Client: The target is the bacillithiol system redox-active protein YtxJ, from the FCB group.

Target sequence: MISDPSQIVPIIEASQENPQLIYKHSHRCSVCFVARGELEQSAADIKKYADMHFVNVVRSRDASNKIASELDVRHESPQAILIDQGEVVWHGSHGSIDADAILEYFK

Starting minibinder sequence: QSIREIVVNVGVRVLREILPDFSESQWRDMAILFYRIFRRQGIDFEKYASREAIYRLLLRLMRRALAGYLEFKARND

Here is the predicted structure of the unmutated complex.
Amino acid sequence: MISDPSQIVPIIEASQENPQLIYKHSHRCSVCFVARGELEQSAADIKKYADMHFVNVVRSRDASNKIASELDVRHESPQAILIDQGEVVWHGSHGSIDADAILEYFK
Amino acid sequence: QSIREIVVNVGVRVLREILPDFSESQWRDMAILFYRIFRRQGIDFEKYASREAIYRLLLRLMRRALAGYLEFKARND
Repeated sequence: MISDPSQIVPIIEASQENPQLIYKHSHRCSVCFVARGELEQSAADIKKYADMHFVNVVRSRDASNKIASELDVRHESPQAILIDQGEVVWHGSHGSIDADAILEYFK
Repeated sequence: QSIREIVVNVGVRVLREILPDFSESQWRDMAILFYRIFRRQGIDFEKYASREAIYRLLLRLMRRALAGYLEFKARND
């Protein structure tokens, strides 16, 4: 769980050793609820290749803003961002969040 | 019209009934996500003979999948 903006740079640095997937979620959003299900359905497979991080963008706004500024990816919710070797290699928002697309990166 | 387009369009119809206070784009995003989720669960939409059969299936599945969200919204409205 990401709750503090000081966690963001360490996660980006950790992507040098293992890819990092950040999922931005709002508990007030029906699309976010369904998008979480998309990722959770494939979580076991994704975790073979990446660390998975969850951030509630309503409760942890500063951390969410830090993610957007450090990665230069416009904030959206729901949004998933895959980081490998310090670079964003995939991101998707709303209906574009696709666990198979994330897994395809690792083939 | 592909089976994906049929299921997504029927899904939007279902979601409009379940979640009437949302937008067309929100219903469509959810329908697309649900389509992927249900396919991974092994649901074979091609075996359903009509849009009405798909509608009844999606109504059952989407209500069940959204039950937790709907209960949360009821408590916090």

Consultant: All the structures and outcomes here are computed, and none has been measured in an experiment.

Client: What does Phe34→Pro do to the starting binder?

Consultant: It is predicted to weaken binding greatly. Phe34, in the binder's second helix, rests against target Val34, but with proline there is no reliable model of the complex. Proline lacks the backbone NH that a helix needs, so it probably distorts the helix as well as removing a hydrophobic contact. The starting design remains our reference.

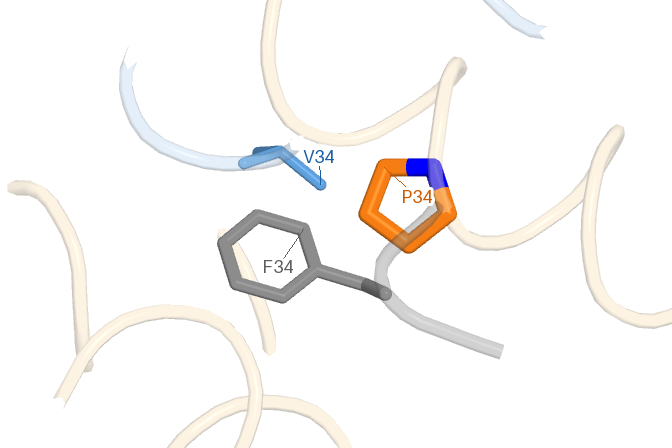
Phe34→Pro near target Val34, with the old side chain in gray, the new one in orange and target residues in blue. Only one of the repeated predictions is pictured each time, with dashes for its possible hydrogen bonds; the text goes by what most predictions agree on, which may be fewer bonds.

Client: How about Arg36→Lys, in the same helix?

Consultant: Predicted affinity is far lower. Arg36 lies against target Glu38 and Asp98, forms a salt bridge with Asp98, and hydrogen-bonds to the backbone of target Gly95 and Ile97. The lysine variant cannot be placed with confidence. Since the charge is preserved, arginine's reach and its broad, hydrogen-bonding guanidinium group appear to matter.

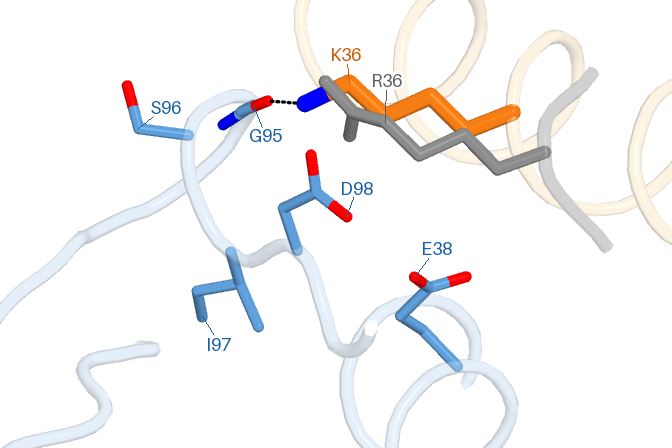
Arg36→Lys with target Glu38, Gly95, Ile97 and Asp98.

Client: And Asp29→Ser?

Consultant: Predicted binding is stronger. Asp29, also in the second helix, touches His94 and Gly95 in a target loop, while serine keeps only the His94 contact. The gain may come from removing a negative charge near that loop's backbone carbonyls and the target's acidic patch. This variant becomes the reference.

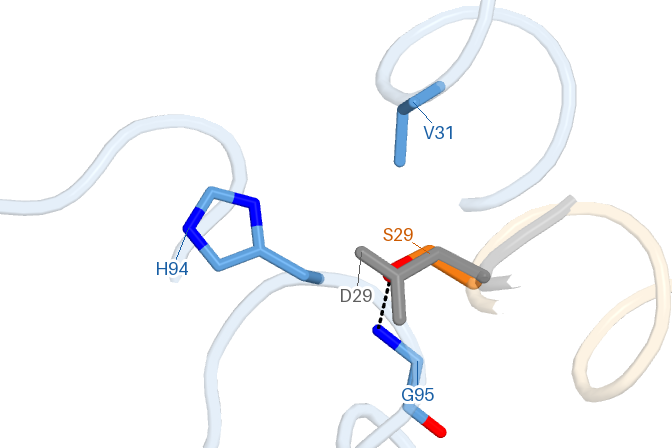
Asp29→Ser beside target Val31, His94 and Gly95.

Client: What happens with Leu33→Met?

Consultant: That variant ranks far worse. Leu33 sits between the target's helix, at Val34, Ala35 and Glu38, and its loop, at Gly95 and Ile97. Methionine yields no dependable binding arrangement. It is also hydrophobic, so the site seems to select for leucine's compact, branched shape.

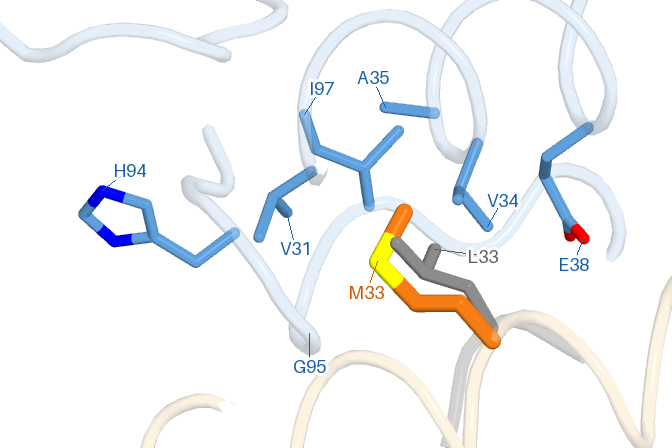
Leu33→Met amid target Val34, Ala35, Glu38, Gly95 and Ile97.

Client: What about Gln41→Asn in the binder?

Consultant: It is predicted to diminish binding. The binder's Gln41, in the second helix, only grazes the target's own Gln41, whereas asparagine hydrogen-bonds to it. That new bond does not explain the result. Asparagine's lower preference for helices might outweigh it, and glutamine stays.

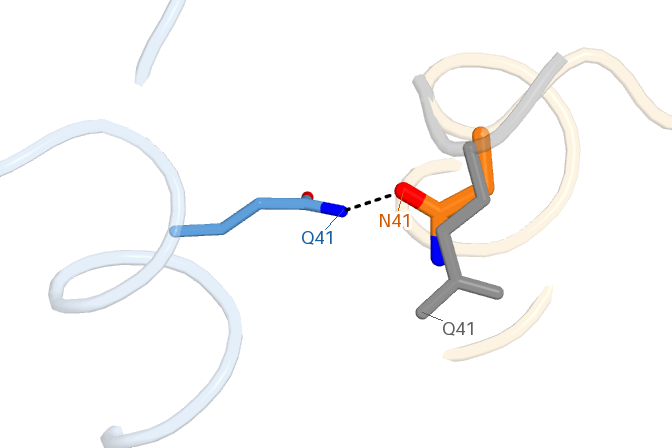
Binder Gln41→Asn opposite target Gln41.

Client: How does Asp21→His fare?

Consultant: Predicted affinity is higher. Position 21 is in a binder loop, and neither side chain makes lasting contact with the target, so the contacts offer no explanation. A change in loop shape or overall charge is possible. His21 joins Ser29 in the reference.

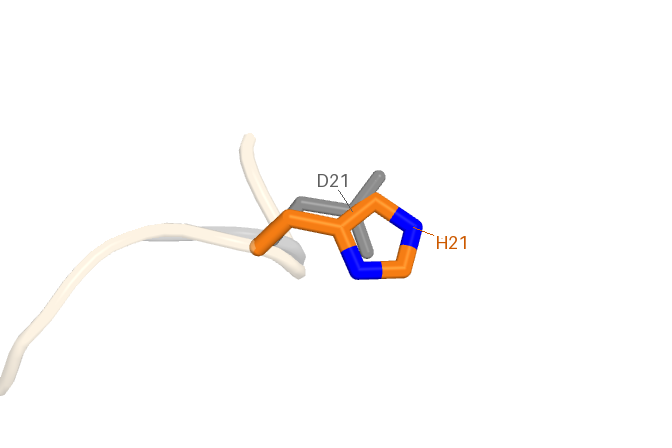
Asp21→His, with no target residue near enough to be drawn.

Client: What is the effect of Ile37→Val?

Consultant: Predicted binding is much weaker. Ile37, in the second helix, meets target Gly37, Glu38 and Gln41, and its backbone hydrogen-bonds to that glutamine. Valine retains these interactions except the one with Gly37, and binder Arg40 also loses its hydrogen bond to target Gln41. Glycine leaves a hollow on a helix surface, which isoleucine's extra carbon probably helps fill.

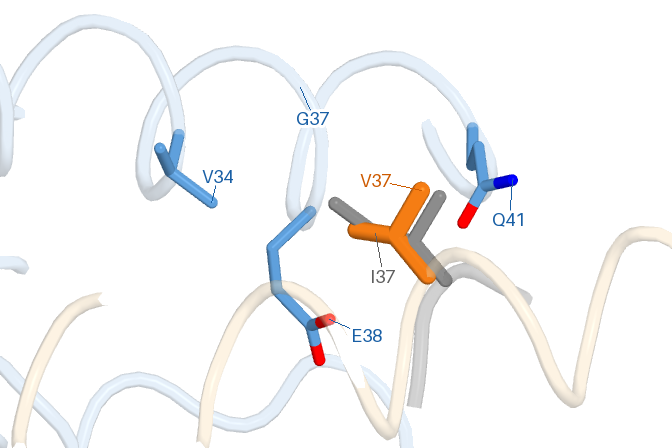
Ile37→Val facing target Val34, Gly37, Glu38 and Gln41.

Client: And Leu33→Phe?

Consultant: This mutation is predicted to weaken binding sharply. Leucine nestles against target Val34, Ala35, Glu38 and Gly95, while the phenylalanine variant has no trustworthy placement. A rigid ring is probably a poor fit for the space between the target's helix and loop.

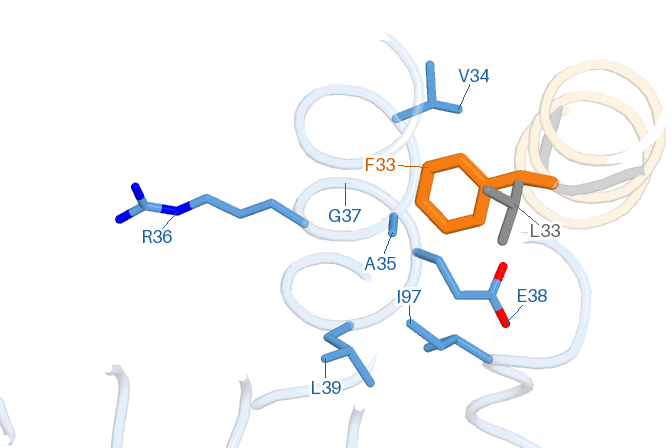
Leu33→Phe, overlaid on the earlier design's pose, with target Val34, Ala35, Glu38 and Ile97.

Client: What does Ser29→Asp do, now that His21 is present?

Consultant: It ranks much worse. In this reference, Ser29 touches target Val31 and His94 and hydrogen-bonds to the backbone of Gly95. Aspartate keeps all of that and adds close contact with Gly95, so missing contacts are not the explanation. Both comparisons at this position favor serine, suggesting that a negative charge is costly here.

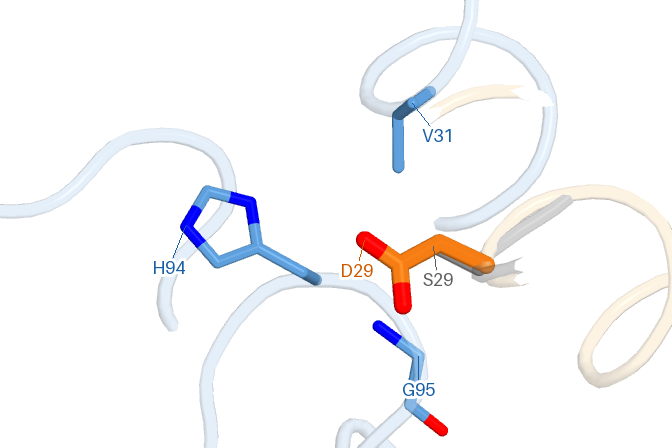
Ser29→Asp next to target Val31, His94 and Gly95.

Client: How about Phe34→Leu?

Consultant: Predicted affinity drops steeply. Leucine still touches target Val34, as phenylalanine does, but the binder's third helix engages differently: Leu66 loses contact with target Phe33, and Phe72 gains it. The ring at binder position 34 may therefore support the surrounding packing, something neither leucine nor proline seems able to do.

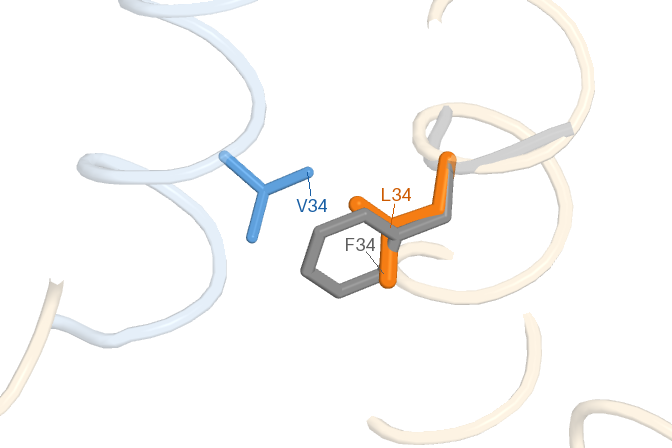
Phe34→Leu against target Val34.

Client: What comes of Ile32→Phe?

Consultant: Binding is predicted to be far weaker. Ile32, in the second helix, only brushes target Gly95, yet phenylalanine leaves the complex without a credible model. So light a contact says little about why, although the larger ring could crowd the target loop.

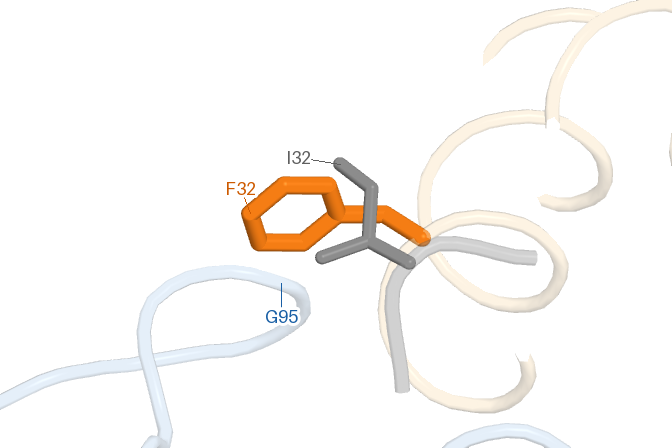
Ile32→Phe near target Gly95.

Client: And Arg36→Thr?

Consultant: It is predicted to diminish binding severely, and how this variant would sit on the target is uncertain. Threonine is neutral and much shorter, so it could hardly replace arginine's salt bridge to target Asp98 or its hydrogen bonds to the Gly95 and Ile97 backbone. Together with lysine, it suggests a specific need for arginine.

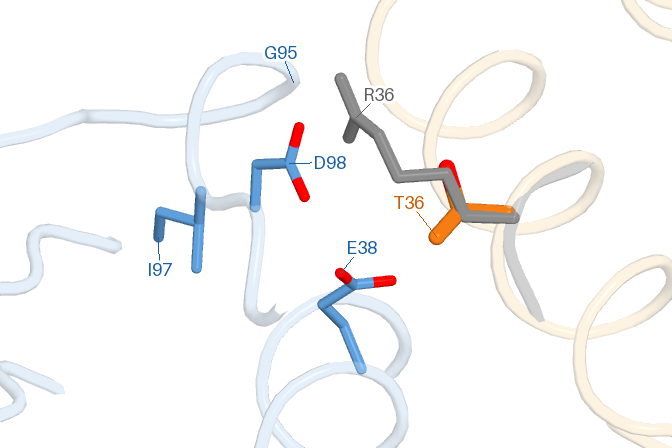
Arg36→Thr, superimposed on the earlier design's pose, with target Glu38, Gly95, Ile97 and Asp98.

Client: What about Met30→Ser?

Consultant: The variant ranks far worse. Met30, in the second helix, covers target Ser30, Val31 and Val34, and with serine no convincing complex emerges. A small polar side chain would probably leave this largely hydrophobic patch uncovered.

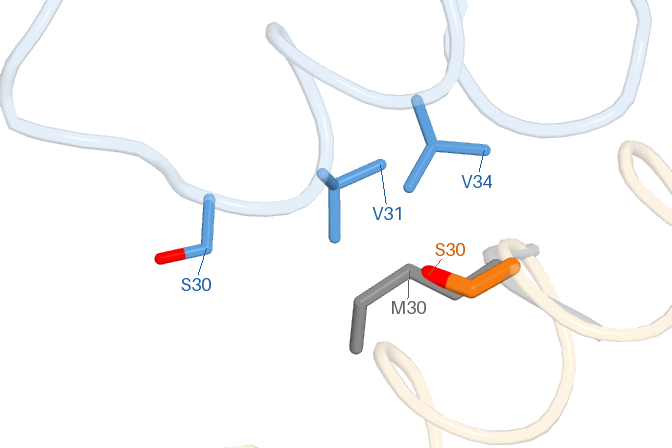
Binder Met30→Ser facing target Ser30, Val31 and Val34.

Client: How does Phe22→Asp compare with the reference?

Consultant: It is predicted to boost binding greatly. Phe22, in the binder's loop, leans on target Ser30, and aspartate hydrogen-bonds to that serine instead. Binder Tyr69 also gains a hydrogen bond to the backbone of target Ser30, while binder Ser29 loses its bond to Gly95. A polar partner seems to suit the serine better than an aromatic ring does. The reference now carries His21, Asp22 and Ser29.

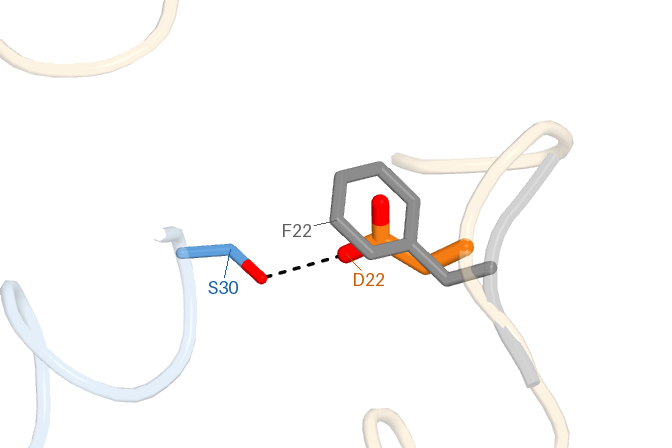
Phe22→Asp beside target Ser30.

Client: What does Leu33→Phe do in this reference?

Consultant: Predicted binding is again much weaker. This time the complex can be modelled, and the ring keeps leucine's contacts with target Val34, Ala35, Glu38, Gly95 and Ile97 while adding His94. However, binder Ser29 loses touch with target Val31 and His94, and binder Arg36 loses its hydrogen bond to Gly95. The ring appears to fit only at its neighbors' expense.

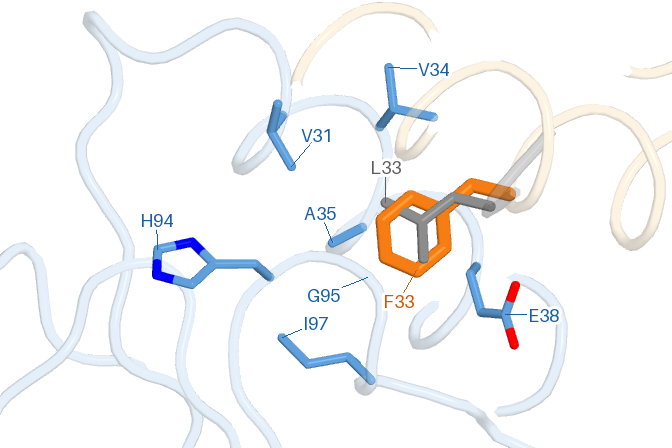
Leu33→Phe among target Val31, Val34, Ala35, Glu38, His94, Gly95 and Ile97.

Client: And Lys73→Leu?

Consultant: Predicted affinity is essentially unchanged. Lys73, in the third helix, has no persistent partner on the target, while leucine reaches target Arg28. That contact at the edge of the interface apparently adds little, and the reference keeps lysine.

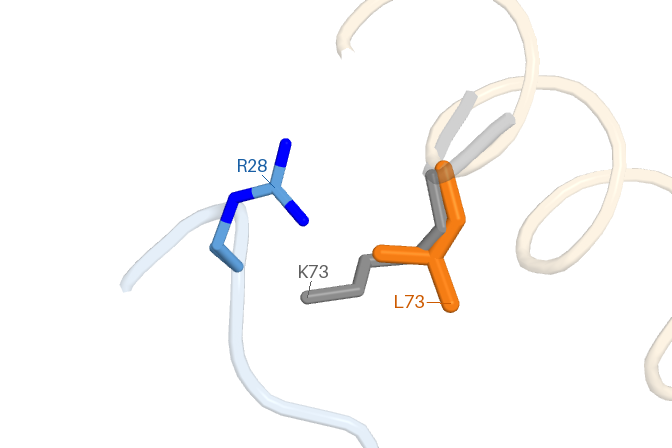
Lys73→Leu near target Arg28.

Client: What happens with Met30→Phe?

Consultant: It is predicted to weaken binding substantially. Methionine's contacts with target Ser30, Val31 and Val34 give way to a complex that cannot be modelled reliably. With serine also faring poorly, the position seems to need a hydrophobic side chain that is both long and flexible.

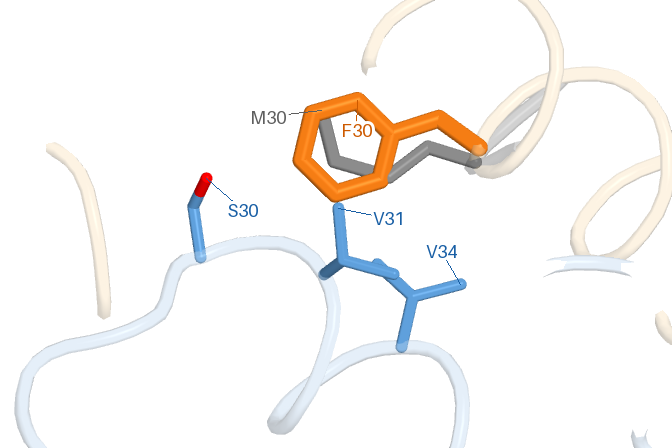
Met30→Phe with target Ser30, Val31 and Val34.

Client: Which design is best overall, and what does this target want from a binder?

Consultant: The best carries Asp21→His/Phe22→Asp/Asp29→Ser. Its predicted binding is far stronger than the starting design's, and its interface is modelled with confidence.

Final sequence: QSIREIVVNVGVRVLREILPHDSESQWRSMAILFYRIFRRQGIDFEKYASREAIYRLLLRLMRRALAGYLEFKARND

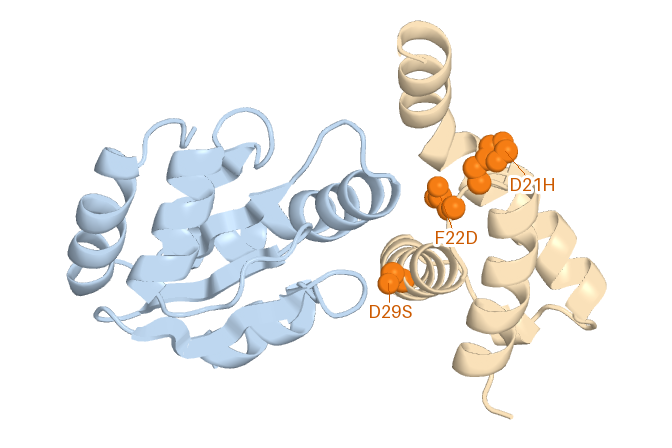
The final complex, with the target in pale blue, the binder in pale orange and side chains that differ from the start as orange spheres.

Consultant: The predictions favor a closely fitted hydrophobic face on the binder's second helix. Flexible Met30 covers target Val31 and Val34, branched Leu33 fits between helix and loop, aromatic Phe34 meets Val34, and Ile37 reaches Gly37.

Beside that face, they favor binder Arg36, which in the final design forms salt bridges with target Glu38 and Asp98 and hydrogen-bonds to the loop backbone. Binder Arg40 pairs with Glu38, Asp98 and Asp100, while binder Gln26, Leu66, Tyr69 and Phe72 extend the interface across target His27 to Phe33, although none of these is tested by mutation.

Around the rim, the predictions favor aspartate at binder position 22 to hydrogen-bond with target Ser30, small neutral serine at 29 and, for unclear reasons, histidine at 21. They argue against a negative charge at 29, phenylalanine at 30, 32 or 33, proline in the binding helix, and shorter side chains at 30, 36, 37 or 41. Even conservative swaps in the core are predicted to be costly, and an added contact is worth little if it disturbs those around it.